The target was a BMC domain from Eubacteriales, and the binder a nanobody; residues are numbered sequentially along each chain.

Target sequence: MLTIRIILAPDSGTVNLLSRRTGPDGKVRLQEKRPGAIGLFEARLPDLYYYADCAVKASNVAAIEISGNCPQHVSTIALLGDVEAVRHSLGVIRQLEAEGGKDEI

Starting nanobody sequence: QVQLVESGGGLVQAGGSLRLSCAASGNISRVNVMGWYRQTPGSQRELVATILLTKGKEAGNTNYVDSVKGRFTISGDNAKNTVYLQMSSLKPEDTAVYYCNLLNFRPRLMESYQYWGQGTQVTVSS

No laboratory binding measurements enter this account: the structures and the effects of every swap are computed predictions.

The first round tested L52Y in CDR2. Leu52 of the binder had rested against Val92 and Gln95 of the target. With L52Y, binding was predicted to deteriorate versus the incumbent, which here was the starting design. The model could not place Tyr52 with confidence, so the contacts do not explain the result. The larger, partly polar ring may simply have suited the space less well than leucine.

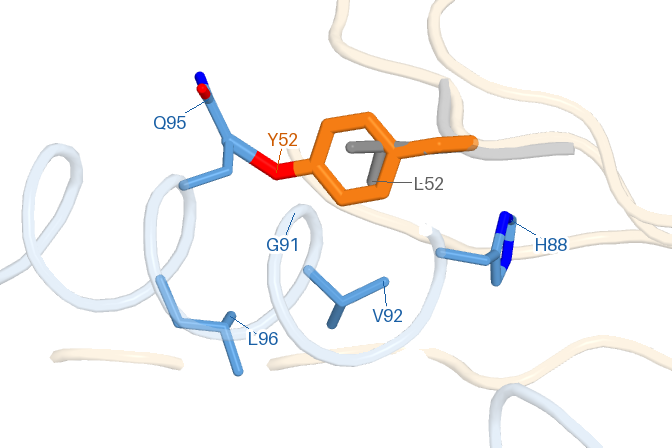
Close-up of L52Y, with the old side chain in gray, the new one in orange and target residues His88, Gly91, Val92, Gln95 and Leu96 in blue. Each close-up shows one of several predicted models, with close polar atoms joined by dashes; the discussion ignores those that don't recur across predictions.

The second round took up F105L in CDR3. Phe105 had touched Cys54, Val92 and Leu96 of the target, a largely hydrophobic patch. The binding call for F105L was improved relative to the incumbent, again as a prediction, and the swap was carried forward. Leu105 kept Cys54 and Leu96 but gave up Val92, while binder Pro107 gained contact with Gly100 and Ser112 a hydrogen bond to target Lys57. A smaller hydrophobic side chain possibly let the neighbouring loop residues settle better.

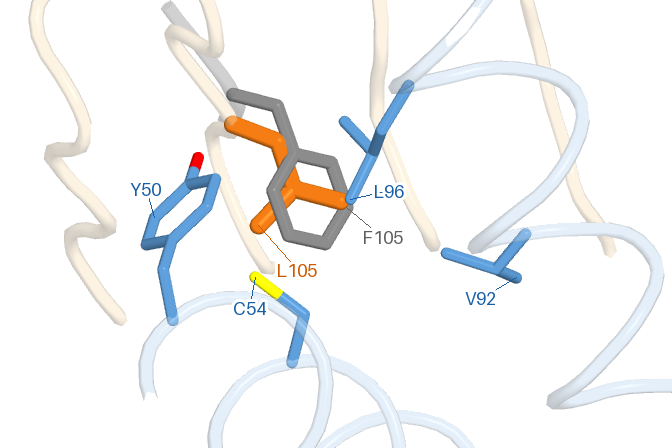
Close-up of F105L, with target residues Tyr50, Cys54, Val92 and Leu96.

The next round paired K57S in CDR2 with R108W in CDR3. Binder Lys57 had hydrogen-bonded to Gln95 of the target, and Arg108 had lain against Glu104. Predicted binding after K57S and R108W was reduced, tentatively, and the incumbent stood. Neither Ser57 nor Trp108 kept a steady contact with the target. Binder Val33 also lost Ala58, and Met110 lost Asp47. Both swaps removed a positive charge from the neighbourhood of acidic target residues, which may have contributed, but their separate shares are unknown.

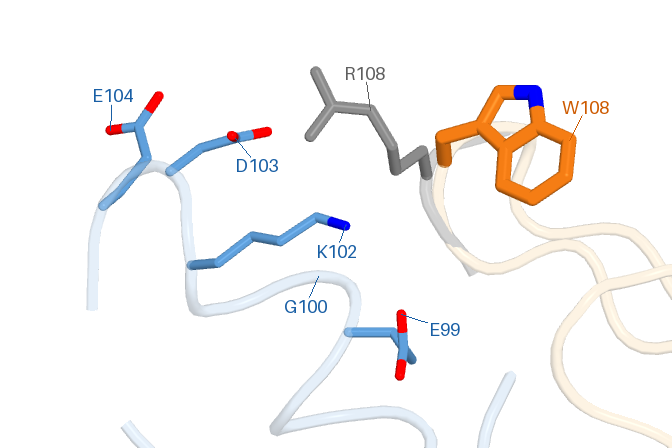
Close-up of R108W, with target residues Glu99, Gly100, Lys102, Asp103 and Glu104.

Three CDR3 swaps were then made together: L105A, P107D and R108P. Leu105 had touched Cys54 and Leu96, Pro107 had touched Leu96, Glu99 and Gly100, and Arg108 had touched Glu104. With L105A, P107D and R108P, binding was predicted to deteriorate versus the incumbent, which was retained. Ala105 still met Leu96, and its backbone hydrogen-bonded to Tyr50, but Cys54 was lost. Asp107 and Pro108 held no steady contact. Met110 also came away from Asp47 and Tyr50, and new hydrogen bonds from binder Tyr37 and Tyr113 did not offset the losses. The shortened hydrophobic side chain and the negative charge introduced near Glu99 are both plausible causes, though the round cannot separate them.

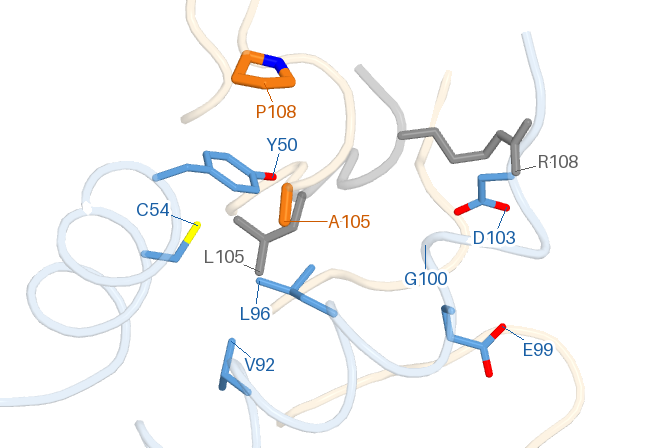
Close-up of L105A and R108P, with target residues Tyr50, Cys54, Val92, Leu96, Glu99, Gly100 and Asp103.

L52Y returned in the following round, now alongside T54A, also in CDR2. Leu52 had contacted Val92 and Gln95, and Thr54 had contacted Gln95. The binding call for L52Y with T54A was strongly weakened relative to the incumbent, by prediction, and neither swap was kept. Neither new side chain was confidently placed, so the mechanism stays open. L52Y had already been unfavourable alone, whereas the effect of T54A was not isolated.

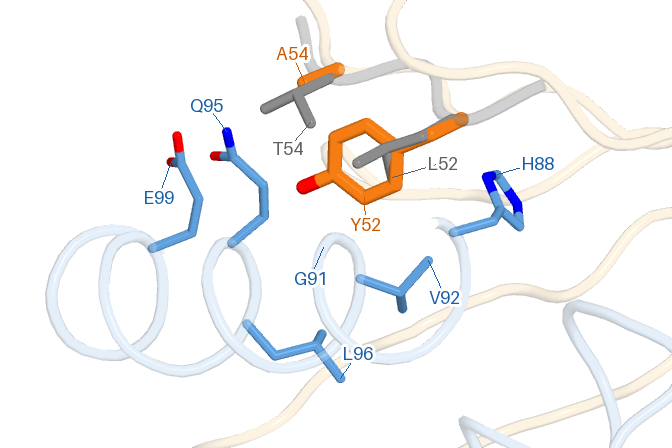
Close-up of L52Y and T54A, with target residues His88, Gly91, Val92, Gln95, Leu96 and Glu99.

The next round joined T54V in CDR2 to E111K in CDR3. Thr54 had touched Gln95, and Glu111 had bonded to Tyr50 through its backbone. Predicted binding after T54V and E111K was improved, tentatively, and the pair became part of the incumbent. Val54 still touched Gln95 and Lys111 kept the backbone bond, while binder Val31 lost Leu96 and Pro107 lost Gly100. The contacts therefore do not account for the gain. Exchanging a negative for a positive charge near a target site with several acidic residues may have helped, but the credit cannot be divided.

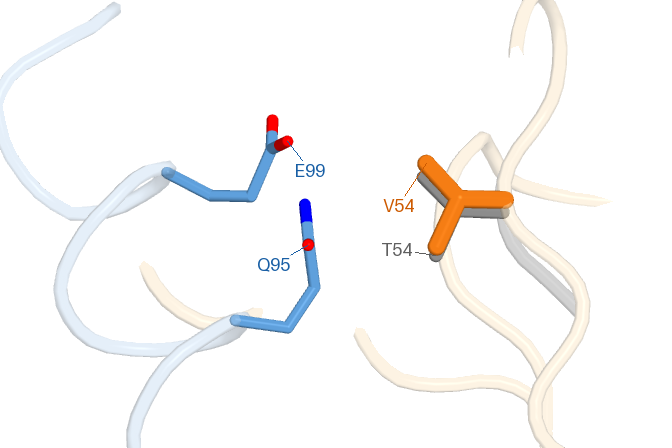
Close-up of T54V, with target residues Gln95 and Glu99.

L105F and M110N, both in CDR3, came next. Leu105 had rested on Cys54 and Leu96, and Met110 on Pro46, Asp47 and Tyr50. With L105F and M110N, binding was predicted to deteriorate versus the incumbent, and the swaps were dropped. Phe105 regained Val92 as well as holding Cys54 and Leu96, but Asn110 made only slight contact with Tyr50, and binder Val33 lost Val92. Since F105L alone had been favourable, its reversal probably accounts for part of the loss; the share due to Asn110 is unresolved.

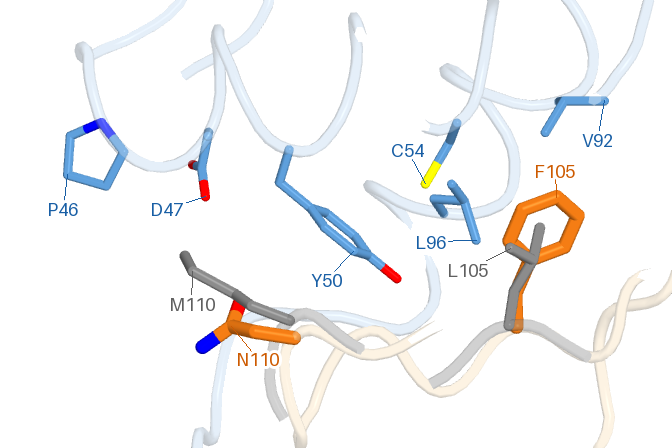
Close-up of L105F and M110N, with target residues Pro46, Asp47, Tyr50, Cys54, Val92 and Leu96.

A single swap followed, L103M in CDR3. Leu103 had sat against Lys57 and Ala58 of the target. The binding call for L103M was heavily weakened relative to the incumbent, according to the prediction, so Leu103 was retained. Met103 could not be placed reliably, and the contacts offer no explanation. Methionine is also hydrophobic, so the result hints that side-chain shape, and not greasiness alone, matters here.

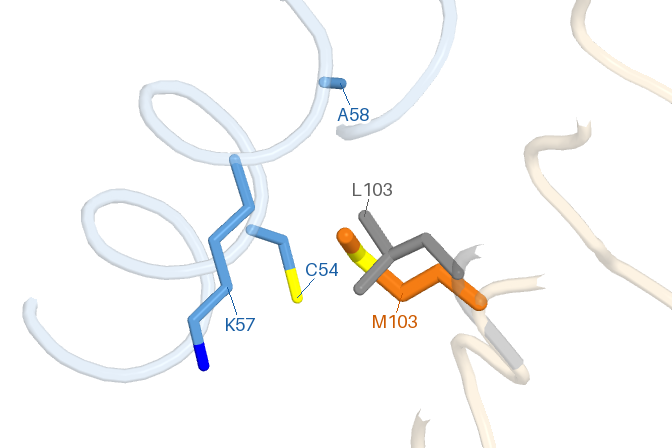
Close-up of L103M, with target residues Cys54, Lys57 and Ala58.

The next round returned to position 105 with L105E. Leu105 still contacted Cys54 and Leu96. Predicted binding after L105E was greatly reduced, tentatively, and the incumbent stood. Glu105 hydrogen-bonded to Tyr50 and kept Leu96, but lost Cys54; elsewhere, binder Leu103 lost Ala58. A charged group probably fitted poorly against this mostly hydrophobic patch, and the new hydrogen bond was not enough to compensate.

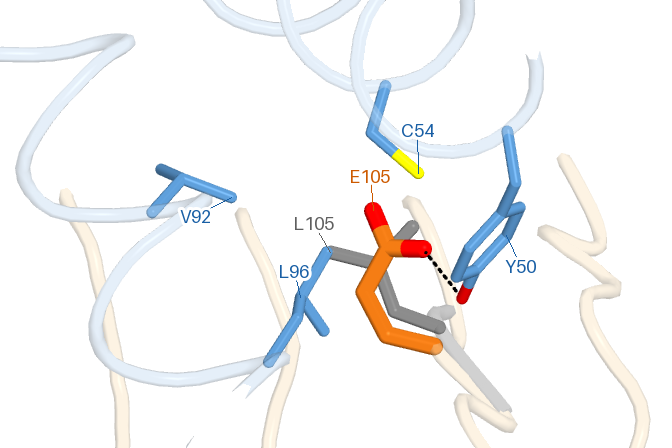
Close-up of L105E, with target residues Tyr50, Cys54, Val92 and Leu96.

V33A in CDR1 and L105I in CDR3 were then combined. Val33 had touched Ala58 and Val92 of the target, and Leu105 had touched Cys54 and Leu96. With V33A and L105I, binding was predicted to deteriorate sharply versus the incumbent, and neither was adopted. No dependable placement was obtained for either new side chain. Alanine offers less hydrophobic surface than valine, which may have mattered, but the round does not show which swap did the damage.

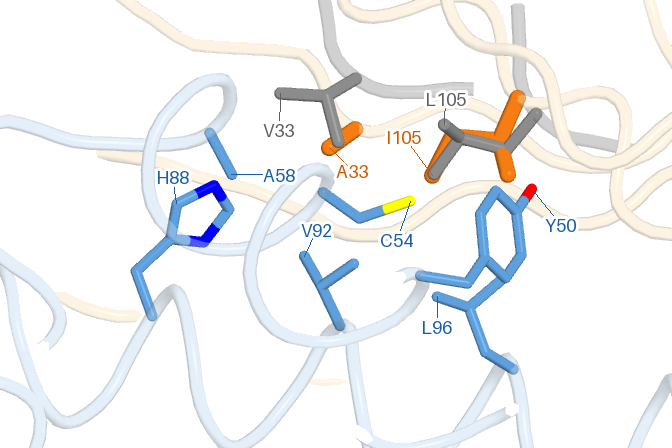
Close-up of L105I and V33A, with target residues Tyr50, Cys54, Ala58, His88, Val92 and Leu96.

Three CDR3 positions changed in the next round: L105M, R106N and M110G. Leu105 had met Cys54 and Leu96, Arg106 had made only marginal contact with Tyr50, and Met110 had lain on Pro46, Asp47 and Tyr50. The binding call for L105M, R106N and M110G was improved relative to the incumbent, as predicted, and all three were carried forward. Met105 reached Val92 as well as Cys54 and Leu96, the backbone of Asn106 bonded to Tyr50, and Gly110 retained only a trace of contact with Tyr50. Binder Val33 lost Ala58 and Val92. The longer, flexible methionine may have covered the hydrophobic patch more fully, though no one swap can claim the gain.

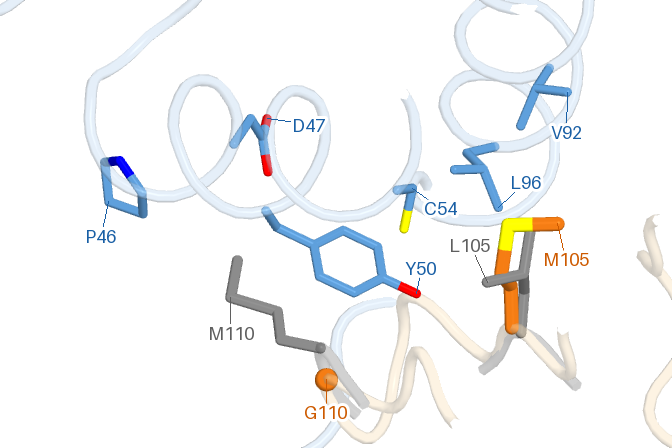
Close-up of L105M and M110G, with target residues Pro46, Asp47, Tyr50, Cys54, Val92 and Leu96.

The next round combined M105P with K111E. Met105 had covered Cys54, Val92 and Leu96, and Lys111 had bonded to Tyr50 through its backbone. Predicted binding after M105P and K111E was reduced, tentatively, and the incumbent was unchanged. Pro105 touched only Leu96, while Glu111 preserved the backbone bond. Binder Val33 recovered Val92, without rescuing the design. The shorter, rigid proline probably covered less of the patch; the restored negative charge at 111 may also have counted.

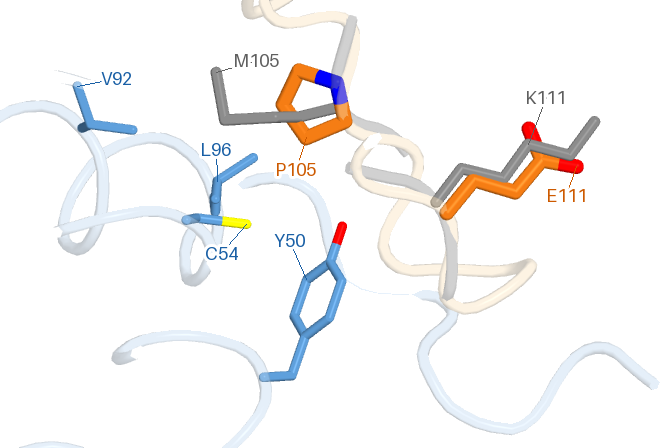
Close-up of M105P and K111E, with target residues Tyr50, Cys54, Val92 and Leu96.

Position 103 was revisited with L103P. Leu103 still rested on Lys57 and Ala58 of the target. With L103P, binding was predicted to deteriorate severely versus the incumbent, and leucine stayed. Pro103 had no trustworthy placement, so the contacts are silent on the cause. Proline's rigidity may have disturbed the loop, but that is only an inference.

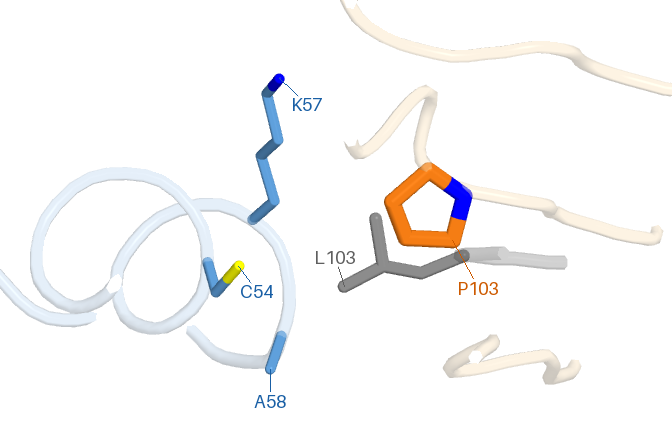
Close-up of L103P, with target residues Cys54, Lys57 and Ala58.

I51Y, in CDR2, was tried next. Ile51 had grazed His88 and nothing else on the target. The binding call for I51Y was essentially unchanged relative to the incumbent, by prediction, and the swap was not carried forward. Tyr51 likewise made only slight contact with His88. The position seems to lie at the margin of the interface, where even a large change in side chain has little to act on.

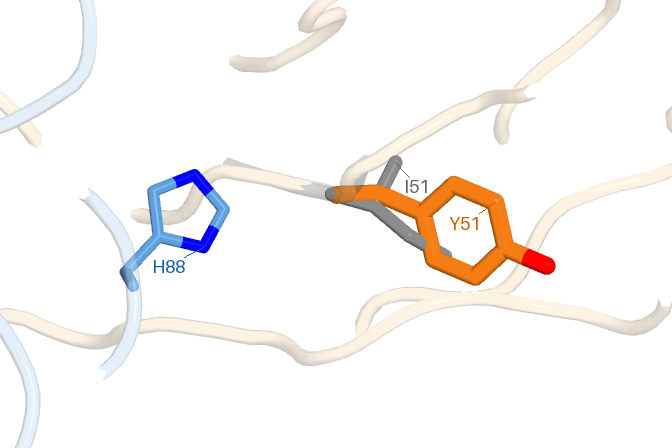
Close-up of I51Y, with target residue His88.

The following round placed P107Y in CDR3. Pro107 had touched Tyr50, Leu96, Glu99 and Gly100. Predicted binding after P107Y was improved, tentatively, and the swap joined the incumbent. Tyr107 hydrogen-bonded to Asp47 and lay against Asp47, Tyr50, Tyr51 and Gly100 of the target. Binder Arg30 gained a backbone hydrogen bond to Asp103, although it also came close to the like-charged Lys102. The likely advantage of tyrosine is that it offers both an aromatic face and a polar hydroxyl to a site containing tyrosines and an aspartate.

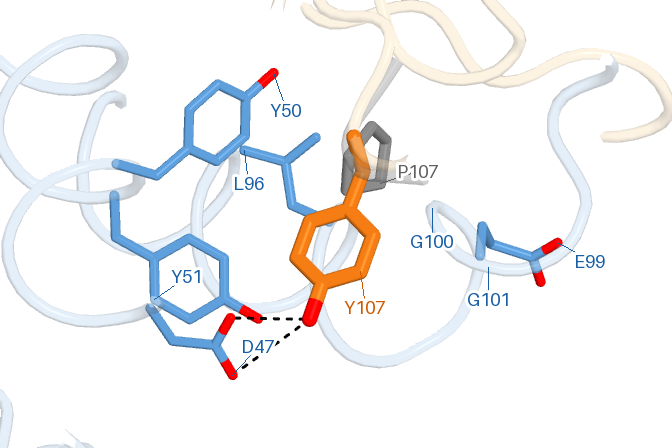
Close-up of P107Y, with target residues Asp47, Tyr50, Tyr51, Leu96, Glu99, Gly100 and Gly101.

R108G, L109M and S112I, all in CDR3, were then tested together. Arg108 had touched Gly101, Asp103 and Ile105, its side chain bonding to the backbone of Asp103; Leu109 had touched Ile105; and Ser112 had bonded to target Lys57 through its backbone. With R108G, L109M and S112I, binding was predicted to deteriorate by a wide margin versus the incumbent, which was kept. Gly108 and Met109 held no steady contact, and Ile112 exchanged its backbone bond for contact with Tyr50, Asp53 and Cys54. Binder Arg30 also lost Lys102 and Asp103. Removing the arginine side chain plausibly cost much of this edge, but the three effects remain entangled.

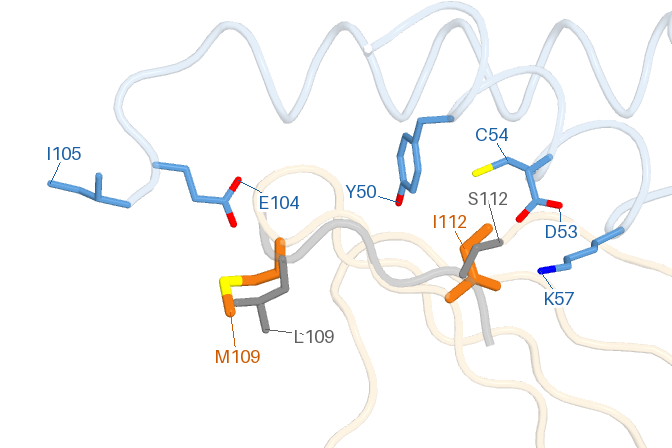
Close-up of S112I and L109M, with target residues Tyr50, Asp53, Cys54, Lys57, Glu104 and Ile105.

Another CDR3 round joined N106D, G110L and S112A. Asn106 had touched Asp103, its side chain bonding to the backbone of Glu104; Gly110 had brushed Tyr50; and Ser112 had bonded to target Lys57 through its backbone. The binding call for N106D, G110L and S112A was severely weakened relative to the incumbent, as a prediction, and none was kept. Asp106 retained only slight contact with Tyr50, Leu110 rested on Tyr50, and Ala112 kept the backbone bond. Binder Arg30 again lost Lys102 and Asp103. A negative charge at 106, close to Asp103 and Glu104, was probably unwelcome, though the other swaps may have contributed.

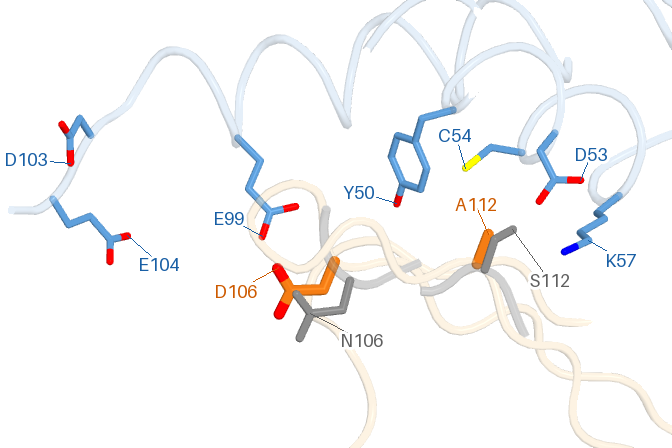
Close-up of S112A and N106D, with target residues Tyr50, Asp53, Cys54, Lys57, Glu99, Asp103 and Glu104.

The overall best was therefore the incumbent established by P107Y. It differed from the start by T54V, F105M, R106N, P107Y, M110G and E111K, and was predicted to bind far better.

Final nanobody sequence: QVQLVESGGGLVQAGGSLRLSCAASGNISRVNVMGWYRQTPGSQRELVATILLVKGKEAGNTNYVDSVKGRFTISGDNAKNTVYLQMSSLKPEDTAVYYCNLLNMNYRLGKSYQYWGQGTQVTVSS

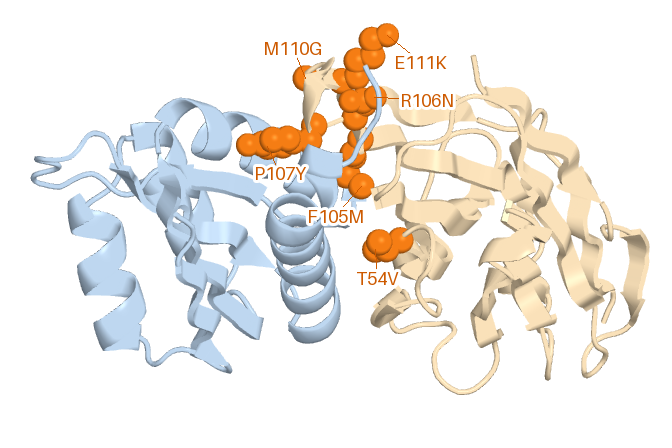
The whole final complex, with the target in pale blue, the binder in pale orange and the side chains that differ from the start as orange spheres.

Taken together, the predictions favor a binder that sets a flexible hydrophobic side chain at 105 against Cys54, Val92 and Leu96. Leucine surpassed phenylalanine there, and methionine was favored in combination; glutamate was strongly disfavored, while alanine, isoleucine and proline appeared only in combinations that lost. Leucine is the safest choice at 103, beside target Lys57 and Ala58, since both methionine and proline were costly, and at 52, beside the helix carrying Val92, where tyrosine failed alone. Tyrosine at 107 is favored for its contacts with Asp47, Tyr50 and Tyr51.

Around the acidic residues Glu99, Asp103 and Glu104, the predictions favor keeping Arg30, Lys57 and Arg108 on the binder, with neutral Asn106 among them. Changes at 57, 106 and 108 lost only in company, and Arg30 was never changed, so this advice is less certain. Lysine at 111, valine at 54 and glycine at 110 likewise gained only as parts of combinations. What to avoid is clearest at 105, where a negative charge was tested alone; added acids at 106 and 107 are also suspect. Position 51 offers little leverage, as the tyrosine tried there changed almost nothing.